# Around a Valine: Changing a Minibinder Against a Viral Metagenome Peptidase

Let's begin with one valine. It sits in a loop of our target, a peptidase from a viral metagenome, and the starting binder crowds around it from two helices. Everything here, structures and outcomes alike, comes from computation; nothing has been measured at the bench.

Here is the target: MQIVTKQGVWIAVVNDWFLWFCKCLDEVWERWGNTPTITSAADGKHMEGSFHYINQAWDLRVWGLRDPAAMAKDLKEKLEEDGNEWRVLFGDEWHRDHMHVEVHPK

And here is the starting binder, a minibinder: MSTYEFMRLLAEFIREEARRDPELRDLLKKTKASKGRGISEETKRKFKRVLDRFKEKHGVKDEDFERFARLFQIGNEEAIYAVLTVFAANFL

Folding the sequences together gives this model.
């Protein structure tokens, strides 16, 4: 599966967490039959202290996904197989039009 | 070839090549320090030769490389240098 970026997305660092994120994203989105699109990484404006600014967070397009809530759940389960805490946020007040993924290494 | 498999193979390849070639290692460090700015034509040719060996070793096609470049918002004619610049930031 090929991961796509929205115009203007800046992936500033390819670290081990990004590689793992891409692996899990490929596997889960393929199972659901959707192409994954990264809509933000190090680019854009985020809250102070955002994990985006330290290359530990990525936003994903939710428009057109078969079941974004189920896909978020599946992605979190797959991501956490690496032993780290991952947060996959979608559907709350702040994440209605995108899915936010961040890693909290242990 | 998936995006993940491509990135993993390239990262492993660059690490091994830089271990064996001190000139390449120095060029990657300089490219990282300059954030890919002002890369000489000689350095570009060396990076292209390294990427050509990568393509040959793993049977990587130009379309796989183009898809990888699009992930980083890199134009086709600049893809080689931008790919190495991004991986240099993580390799060293």
């Amino acid at each position: 599966m090929q991961i796509v970026t929205k115009q203007g997305v800046w992936i500033a660092v390819v670290n081990d967490w990004f590689l793992w994120f891409c692996k899990c994203l490929d596997e889960v989105w393929e199972r659901w039959g959707n192409t994954p699109t990264i809509t933000s990484a190090a680019d854009g404006k985020h809250m102070e202290g955002s994990f985006h600014y330290i290359n530990q967070a990525w936003d994903l397009r939710v428009w057109g996904l078969r079941d974004p809530a189920a896909m978020a759940k599946d992605l979190k389960e797959k991501l956490e197989e690496d032993g780290n805490e991952w947060r996959v946020l979608f559907g709350d007040e702040w994440h209605r039009d995108h899915m936010h993924v961040e890693v909290h290494p242990k | 070839m998936s995006t993940y498999e491509f990135m993993r193979l390239l990262a492993e390849f660059i690490r091994e090549e830089a271990r064996r070639d001190p000139e390449l290692r120095d060029l990657l460090k300089k490219t990282k320090a300059s954030k890919g700015r002002g890369i000489s034509e000689e350095t570009k040719r060396k990076f292209k030769r390294v990427l050509d060996r990568f393509k040959e070793k793993h049977g990587v096609k130009d379309e796989d490389f183009e898809r990888f470049a699009r992930l980083f918002q890199i134009g086709n004619e600049e893809a080689i240098y931008a790919v190495l610049t991004v991986f240099a930031a993580n390799f060293l």

The valine is target Val14. In the starting model, binder residues Phe72, Val86 and Phe87 rest against it, and Asn90 hydrogen-bonds to its backbone. Beside it, a target helix offers Phe18, Leu19, Cys22 and Lys23 to binder Tyr4 and Met7. Further along, the target's first residues, Gln2 to Lys6, meet binder Thr3, Leu71 and Gln73. So the site is largely greasy, with exposed backbone and a few charges, among them Asp16 and Asp26.

Each trial makes one change to the baseline, the best design so far.

## Trial 1: Phe72→Ile

Phe72 is on the binder's fourth helix, its ring against target Ile11 and Val14. The change keeps the side chain greasy but removes the ring.

With Phe72→Ile, the predicted affinity of the binder for the target falls. The baseline stays. The model gives no reliable placement for Ile72, so there are no new contacts to read. Perhaps the smaller, non-aromatic side chain fills the space less well.

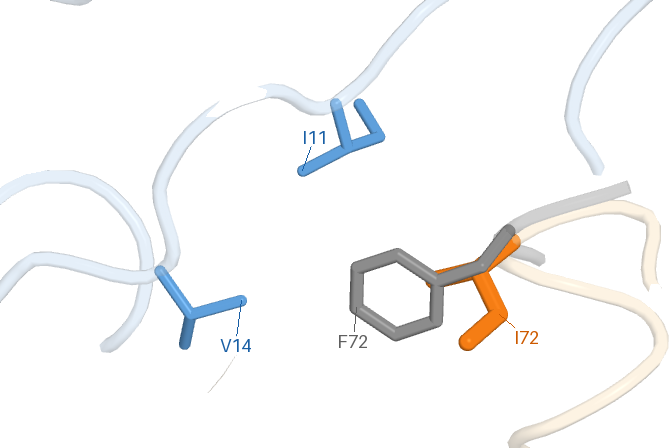
Close-up of Phe72→Ile, with the old side chain in gray, the new one in orange and target residues Ile11 and Val14 in blue. Dashes in these pictures mark polar contacts in a single prediction; the text goes by what most predictions agree on, which may be fewer bonds.

## Trial 2: Met7→Arg

Met7, on the first helix, lies against target Phe18, Leu19 and Cys22. The change puts a positive charge there.

Met7→Arg vs. the baseline: much weaker, by prediction. The change is dropped. The modelled position of Arg7 is too uncertain to interpret, but a charged side chain probably suits this greasy patch poorly.

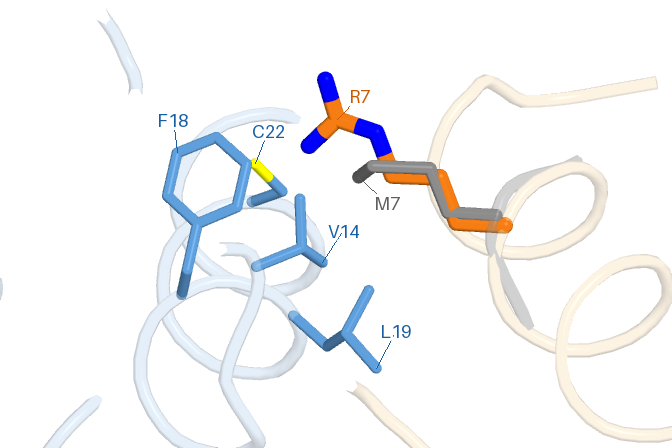
Close-up of Met7→Arg, laid onto the earlier design's pose, with target residues Val14, Phe18, Leu19 and Cys22.

## Trial 3: Leu84→Met

Leu84 is on the fifth helix and has no steady contact with the target. Methionine is also greasy, but more flexible.

Under Leu84→Met, the predicted affinity of this binder hardly moves. The baseline stays. Met84 makes no steady contact either, though binder Ala89 now touches target Val13. A greasy-for-greasy swap away from the target would be expected to matter little.

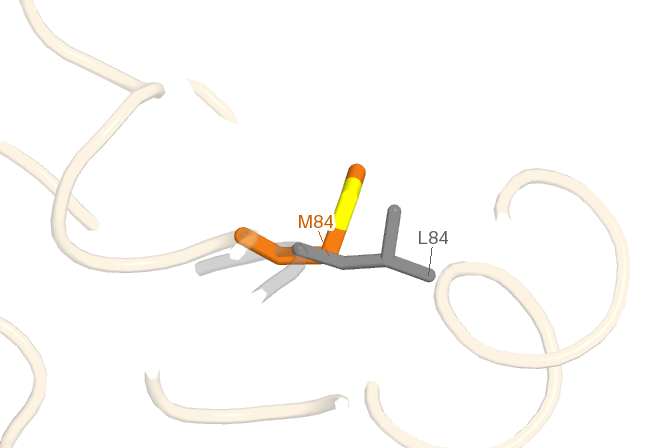
Close-up of Leu84→Met; no target residue is close enough to be drawn.

## Trial 4: Gln73→Arg

Gln73 sits in a binder loop. Its side chain hydrogen-bonds to target Thr5 and to the backbone of Thr5 and Lys6. Arginine is longer and positively charged.

Adding Gln73→Arg to the binder should make binding weaker, the model says, so it isn't kept. Arg73 has no dependable modelled position. One plausible reason is that its charge is unwelcome near target Lys6.

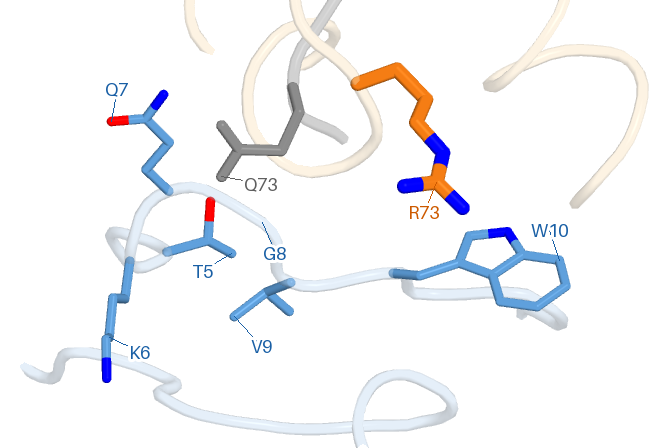
Close-up of Gln73→Arg, with target residues Thr5, Lys6, Gln7, Gly8, Val9 and Trp10.

## Trial 5: Val86→Lys

Val86, on the fifth helix, rests against target Val14. The change swaps a small greasy side chain for a long charged one.

With Val86→Lys, the predicted affinity for the target rises, and this design becomes the baseline. The Lys86 side chain hydrogen-bonds to the backbone of target Ile11, and its own backbone bonds with that of Val14. Met7 now touches Val14 too. In exchange, Arg70 and Gln73 each lose a hydrogen bond at Thr5. The likely benefit is a polar group long enough to reach exposed backbone.

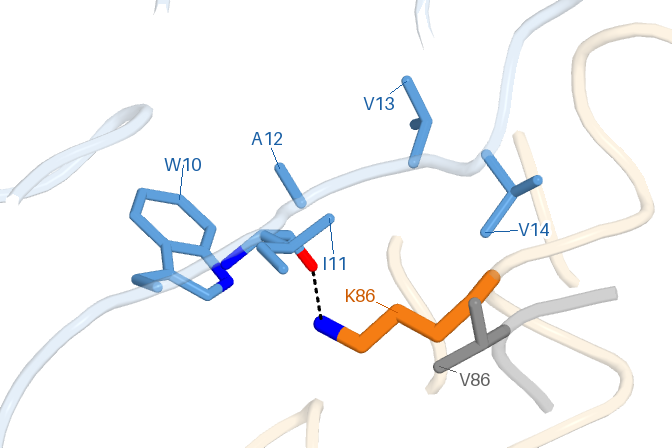
Close-up of Val86→Lys, with target residues Trp10, Ile11, Ala12, Val13 and Val14.

## Trial 6: Arg15→Gln

In the new baseline, Arg15 on the first helix forms a salt bridge with target Asp16. Glutamine is polar but neutral.

Arg15→Gln vs. the baseline: weaker, by prediction. Arg15 stays. Gln15 finds no steady partner on the target, and Met7 loses its contact with Val14. A neutral side chain can't replace the salt bridge, which probably accounts for some of the loss.

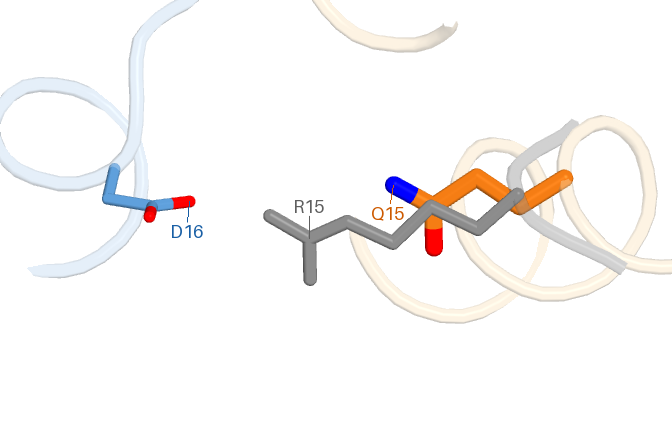
Close-up of Arg15→Gln, with target residue Asp16.

## Trial 7: Asn90→Asp

Asn90, on the fifth helix, hydrogen-bonds through its side chain to the backbone of target Val14 and touches Asn15. Aspartate is almost the same size, but negative.

Under Asn90→Asp, the affinity of this binder is predicted to move downward, and the baseline is unchanged. Asp90 still touches Asn15 but loses the bond to Val14. With size nearly constant, the added charge is the likeliest cause.

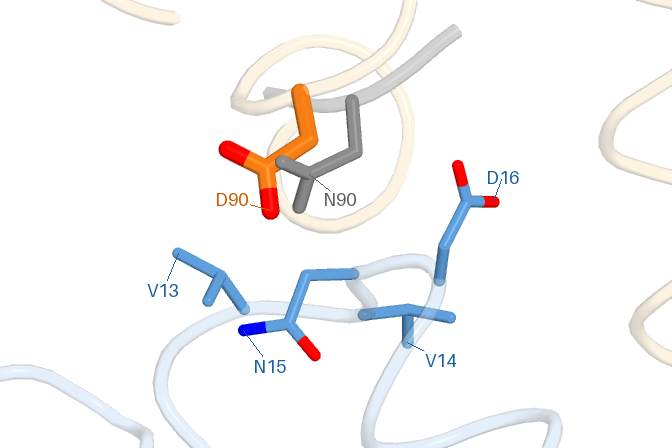
Close-up of Asn90→Asp, with target residues Val13, Val14, Asn15 and Asp16.

## Trial 8: Tyr4→Gln

Tyr4, near the start of the first helix, covers target Leu19, Cys22 and Lys23. Glutamine is polar and has no ring.

Adding Tyr4→Gln to the binder should make binding far weaker, according to the model. Tyr4 stays. No trustworthy placement emerges for Gln4. The missing aromatic surface is a reasonable suspect.

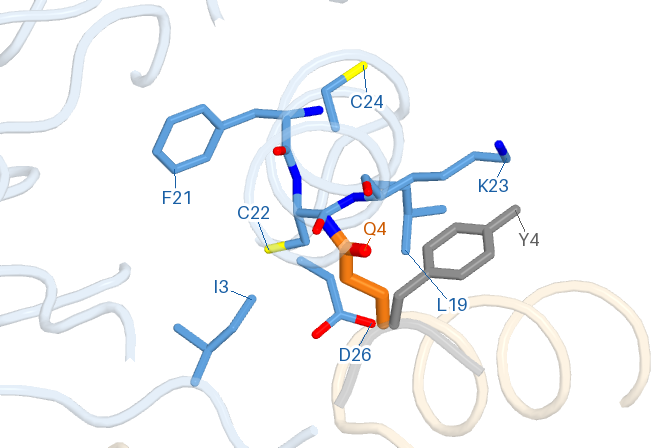
Close-up of Tyr4→Gln, laid onto the earlier design's pose, with target residues Ile3, Leu19, Phe21, Cys22, Lys23, Cys24 and Asp26.

## Trial 9: Phe72→Ile, again

This change returns on a different background, now with Lys86. Phe72 still lies against target Ile11 and Val14.

With Phe72→Ile, the predicted affinity falls sharply, so the baseline holds. Again the model can't place Ile72 with confidence. Greasiness alone seems insufficient here; the ring's size or shape may matter.

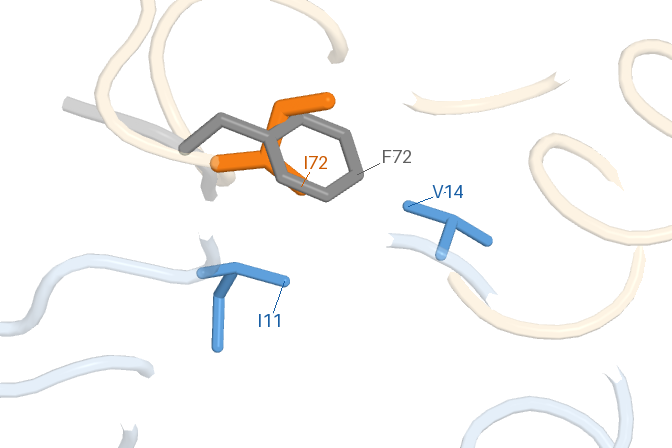
Close-up of Phe72→Ile on the newer baseline, with target residues Ile11 and Val14.

## Trial 10: Phe72→Asp

Same position, same old contacts with target Ile11 and Val14. This time a small, negative side chain comes in.

Phe72→Asp vs. the baseline: far weaker, by prediction, and not adopted. Asp72 has no clear modelled pose. A charge facing two greasy target residues is probably a poor match.

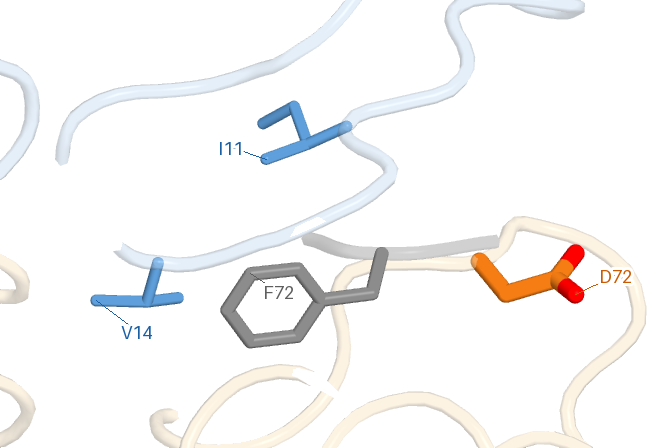
Close-up of Phe72→Asp, laid onto the earlier design's pose, with target residues Ile11 and Val14.

## Trial 11: Phe72→Lys

Now the opposite charge, on a longer chain, replaces the ring that touches target Ile11 and Val14.

Under Phe72→Lys, the predicted affinity of this binder moves a long way downward. Phe72 remains. Lys72 can't be placed reliably either. Since both charges do badly, the problem is more likely charge itself than its sign.

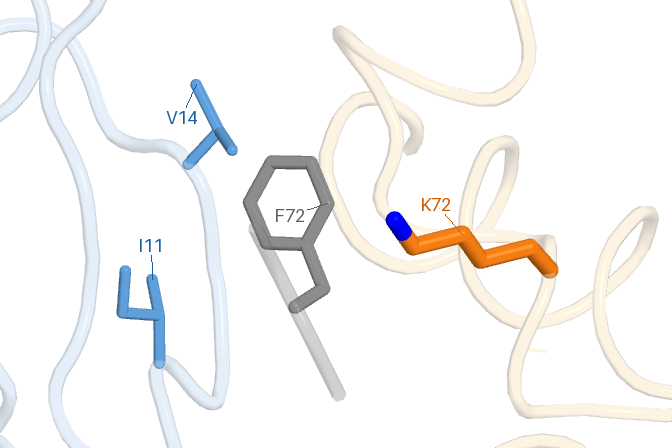
Close-up of Phe72→Lys, laid onto the earlier design's pose, with target residues Ile11 and Val14.

## Trial 12: Tyr4→Glu

Back to Tyr4, which covers target Leu19, Cys22 and Lys23. Glutamate could, on paper, pair with that lysine.

Adding Tyr4→Glu to the binder should make binding much weaker, the model predicts, and the baseline stands. Glu4 has no dependable placement. Any attraction to Lys23 apparently doesn't make up for the lost aromatic surface.

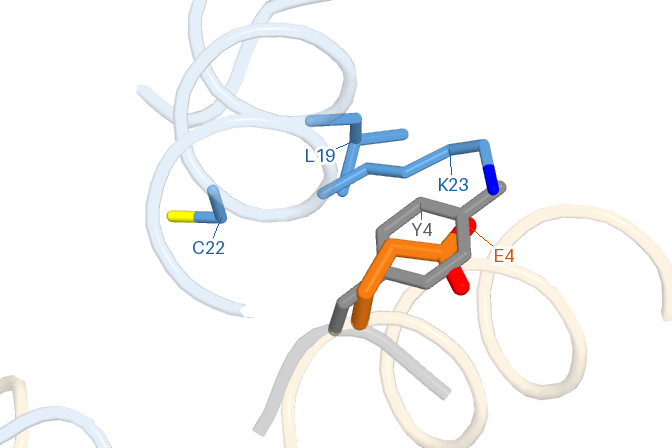
Close-up of Tyr4→Glu, with target residues Leu19, Cys22 and Lys23.

## Trial 13: Phe91→Glu

Phe91, near the end of the fifth helix, touches target Val14 and Leu19 in the current baseline. The change trades a greasy ring for a negative charge.

With Phe91→Glu, the predicted affinity for the target rises by a large margin, and we have a new baseline. Yet Glu91 itself makes no steady contact with the target. Elsewhere, Gln73 gains a hydrogen bond to the backbone of Gly8, and Lys86 touches Trp10. Those gains may contribute, but the contacts don't fully explain so large an effect.

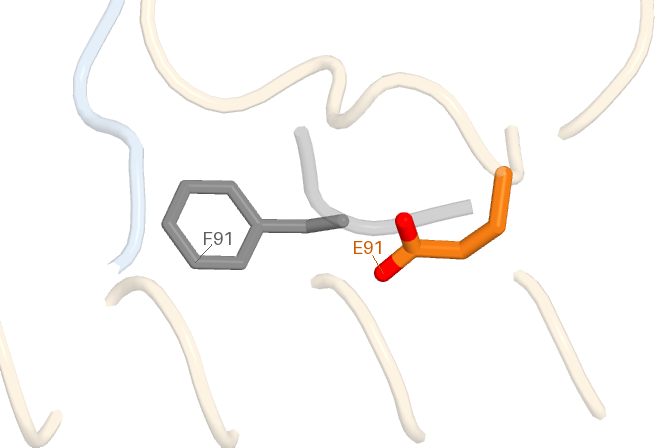
Close-up of Phe91→Glu, with the old binder laid onto the new pose; no target residue is close enough to be drawn.

## Trial 14: Leu71→Phe

Leu71, on the fourth helix, touches target Ile3, Thr5 and Ile11, and its backbone hydrogen-bonds to Thr5. Phenylalanine is larger and aromatic.

Leu71→Phe vs. the baseline: stronger, by prediction, so Phe71 is carried forward. It keeps Ile3, Thr5 and the backbone bond, gives up Ile11, and adds Phe18 and Ile38. Lys86 now touches Ile11. The larger side chain probably covers more of the greasy surface.

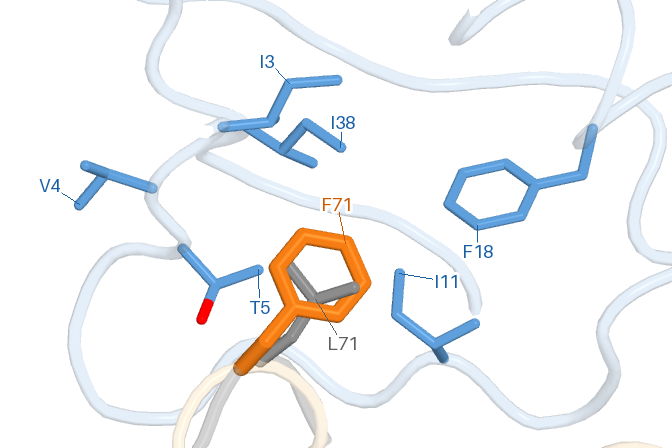
Close-up of Leu71→Phe, with target residues Ile3, Val4, Thr5, Ile11, Phe18 and Ile38.

## Trial 15: Arg67→Asn

Arg67, also on the fourth helix, touches target Gln2 and hydrogen-bonds to it. Asparagine is shorter and neutral.

Under Arg67→Asn, the affinity of this binder is predicted to move upward, and the design becomes the baseline. Asn67 still touches Gln2 but loses the hydrogen bond. Around it, Thr3 now meets Gln2, Arg15 bonds to the backbone of Val14, and Phe71 regains Ile11, while Met7 lets go of Val14. The benefit may therefore come from neighbors resettling rather than from Asn67's own contact.

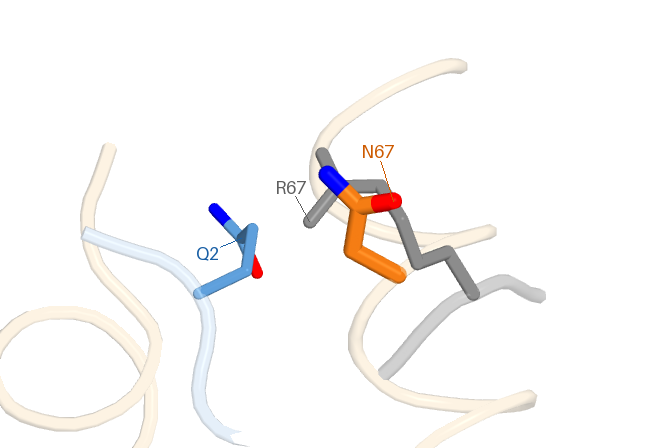
Close-up of Arg67→Asn, with target residue Gln2.

## Trial 16: Tyr4→Gly

Tyr4 still covers target Leu19, Cys22 and Lys23. Glycine takes the side chain away altogether.

Adding Tyr4→Gly to the binder should make binding weaker, by the model's estimate. The baseline stays. Gly4's backbone hydrogen-bonds to target Asp26, but Phe71 loses Ile11. One new bond probably can't replace a whole aromatic side chain.

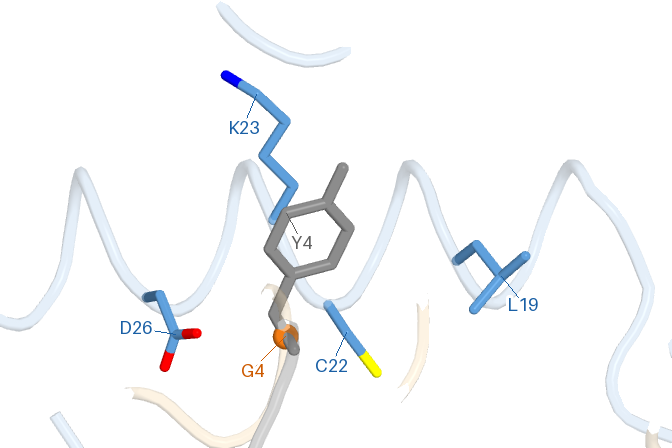
Close-up of Tyr4→Gly, with target residues Leu19, Cys22, Lys23 and Asp26.

## Trial 17: Phe72→Leu

Phe72 once more, against target Ile11 and Val14. Leucine is greasy, but smaller and without a ring.

With Phe72→Leu, the predicted affinity falls, and Phe72 is retained. Leu72 keeps Ile11 but loses Val14. Met7 and Asn90 pick up contacts with Val14, while Arg15 loses its bond there, and Thr3 and Asn67 come away from Gln2. The smaller side chain likely leaves part of the surface uncovered.

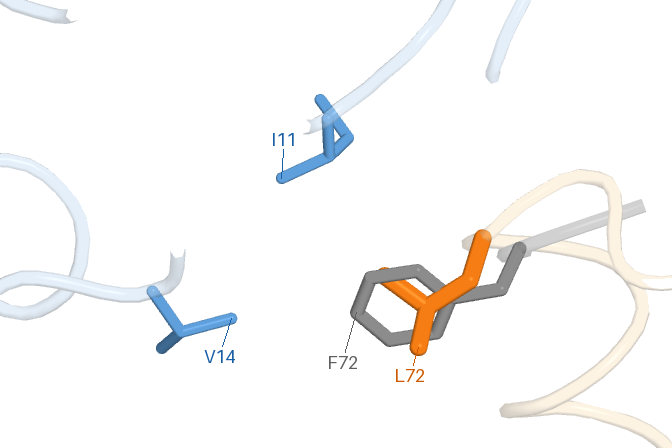
Close-up of Phe72→Leu, with target residues Ile11 and Val14.

## Trial 18: Ser2→Asp

Ser2, in the loop before the first helix, touches target Met1. Aspartate brings a negative charge.

Ser2→Asp vs. the baseline: about equivalent, by prediction, so Ser2 stays. Asp2 keeps Met1 and adds a hydrogen bond to its backbone, but also sits near the like charge of target Asp26. The two effects may roughly cancel.

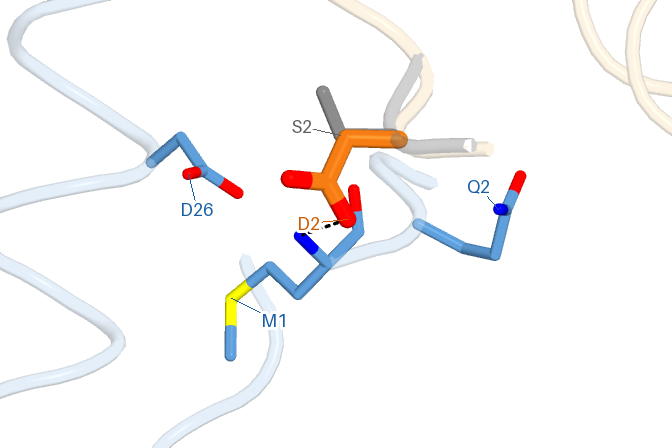
Close-up of Ser2→Asp, with target residues Met1, Gln2 and Asp26.

## The Best Design

The best design is the baseline from trial 15. It carries Val86→Lys, Phe91→Glu, Leu71→Phe and Arg67→Asn, and its predicted binding is far stronger than the starting binder's.

Its sequence: MSTYEFMRLLAEFIREEARRDPELRDLLKKTKASKGRGISEETKRKFKRVLDRFKEKHGVKDEDFENFARFFQIGNEEAIYAVLTKFAANEL

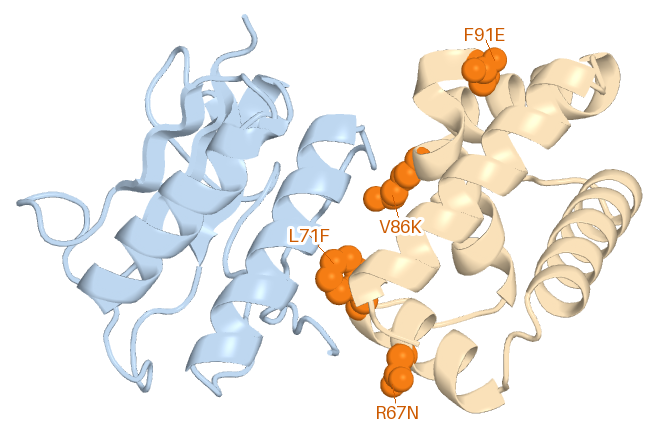
The whole final complex, with the target in pale blue, the binder in pale orange and the side chains that differ from the start as orange spheres.

## What This Target Wants

The predictions favor an aromatic residue at binder position 72, against target Ile11 and Val14. Isoleucine, leucine, aspartate and lysine all do worse there. Position 4 looks similar: tyrosine, over Leu19, Cys22 and Lys23, outperforms glutamine, glutamate and glycine. At position 71, phenylalanine improves on leucine over the greasy surface around Ile3 and Phe18.

Polar side chains help where they have a clear partner. Lys86 reaches the backbone of Ile11, Arg15 pairs with Asp16, and Gln73 serves the Thr5 to Gly8 stretch better than arginine did on the starting design. Asn90 was preferred to aspartate, though it has no listed contact in the final model, so hold that lesson loosely.

Avoid charge where the target is greasy, as at positions 72 and 7, though position 7 rests on arginine alone. But don't assume every greasy contact is worth keeping: glutamate at 91 and asparagine at 67 are both favored despite giving up direct contacts, for reasons the models leave partly open.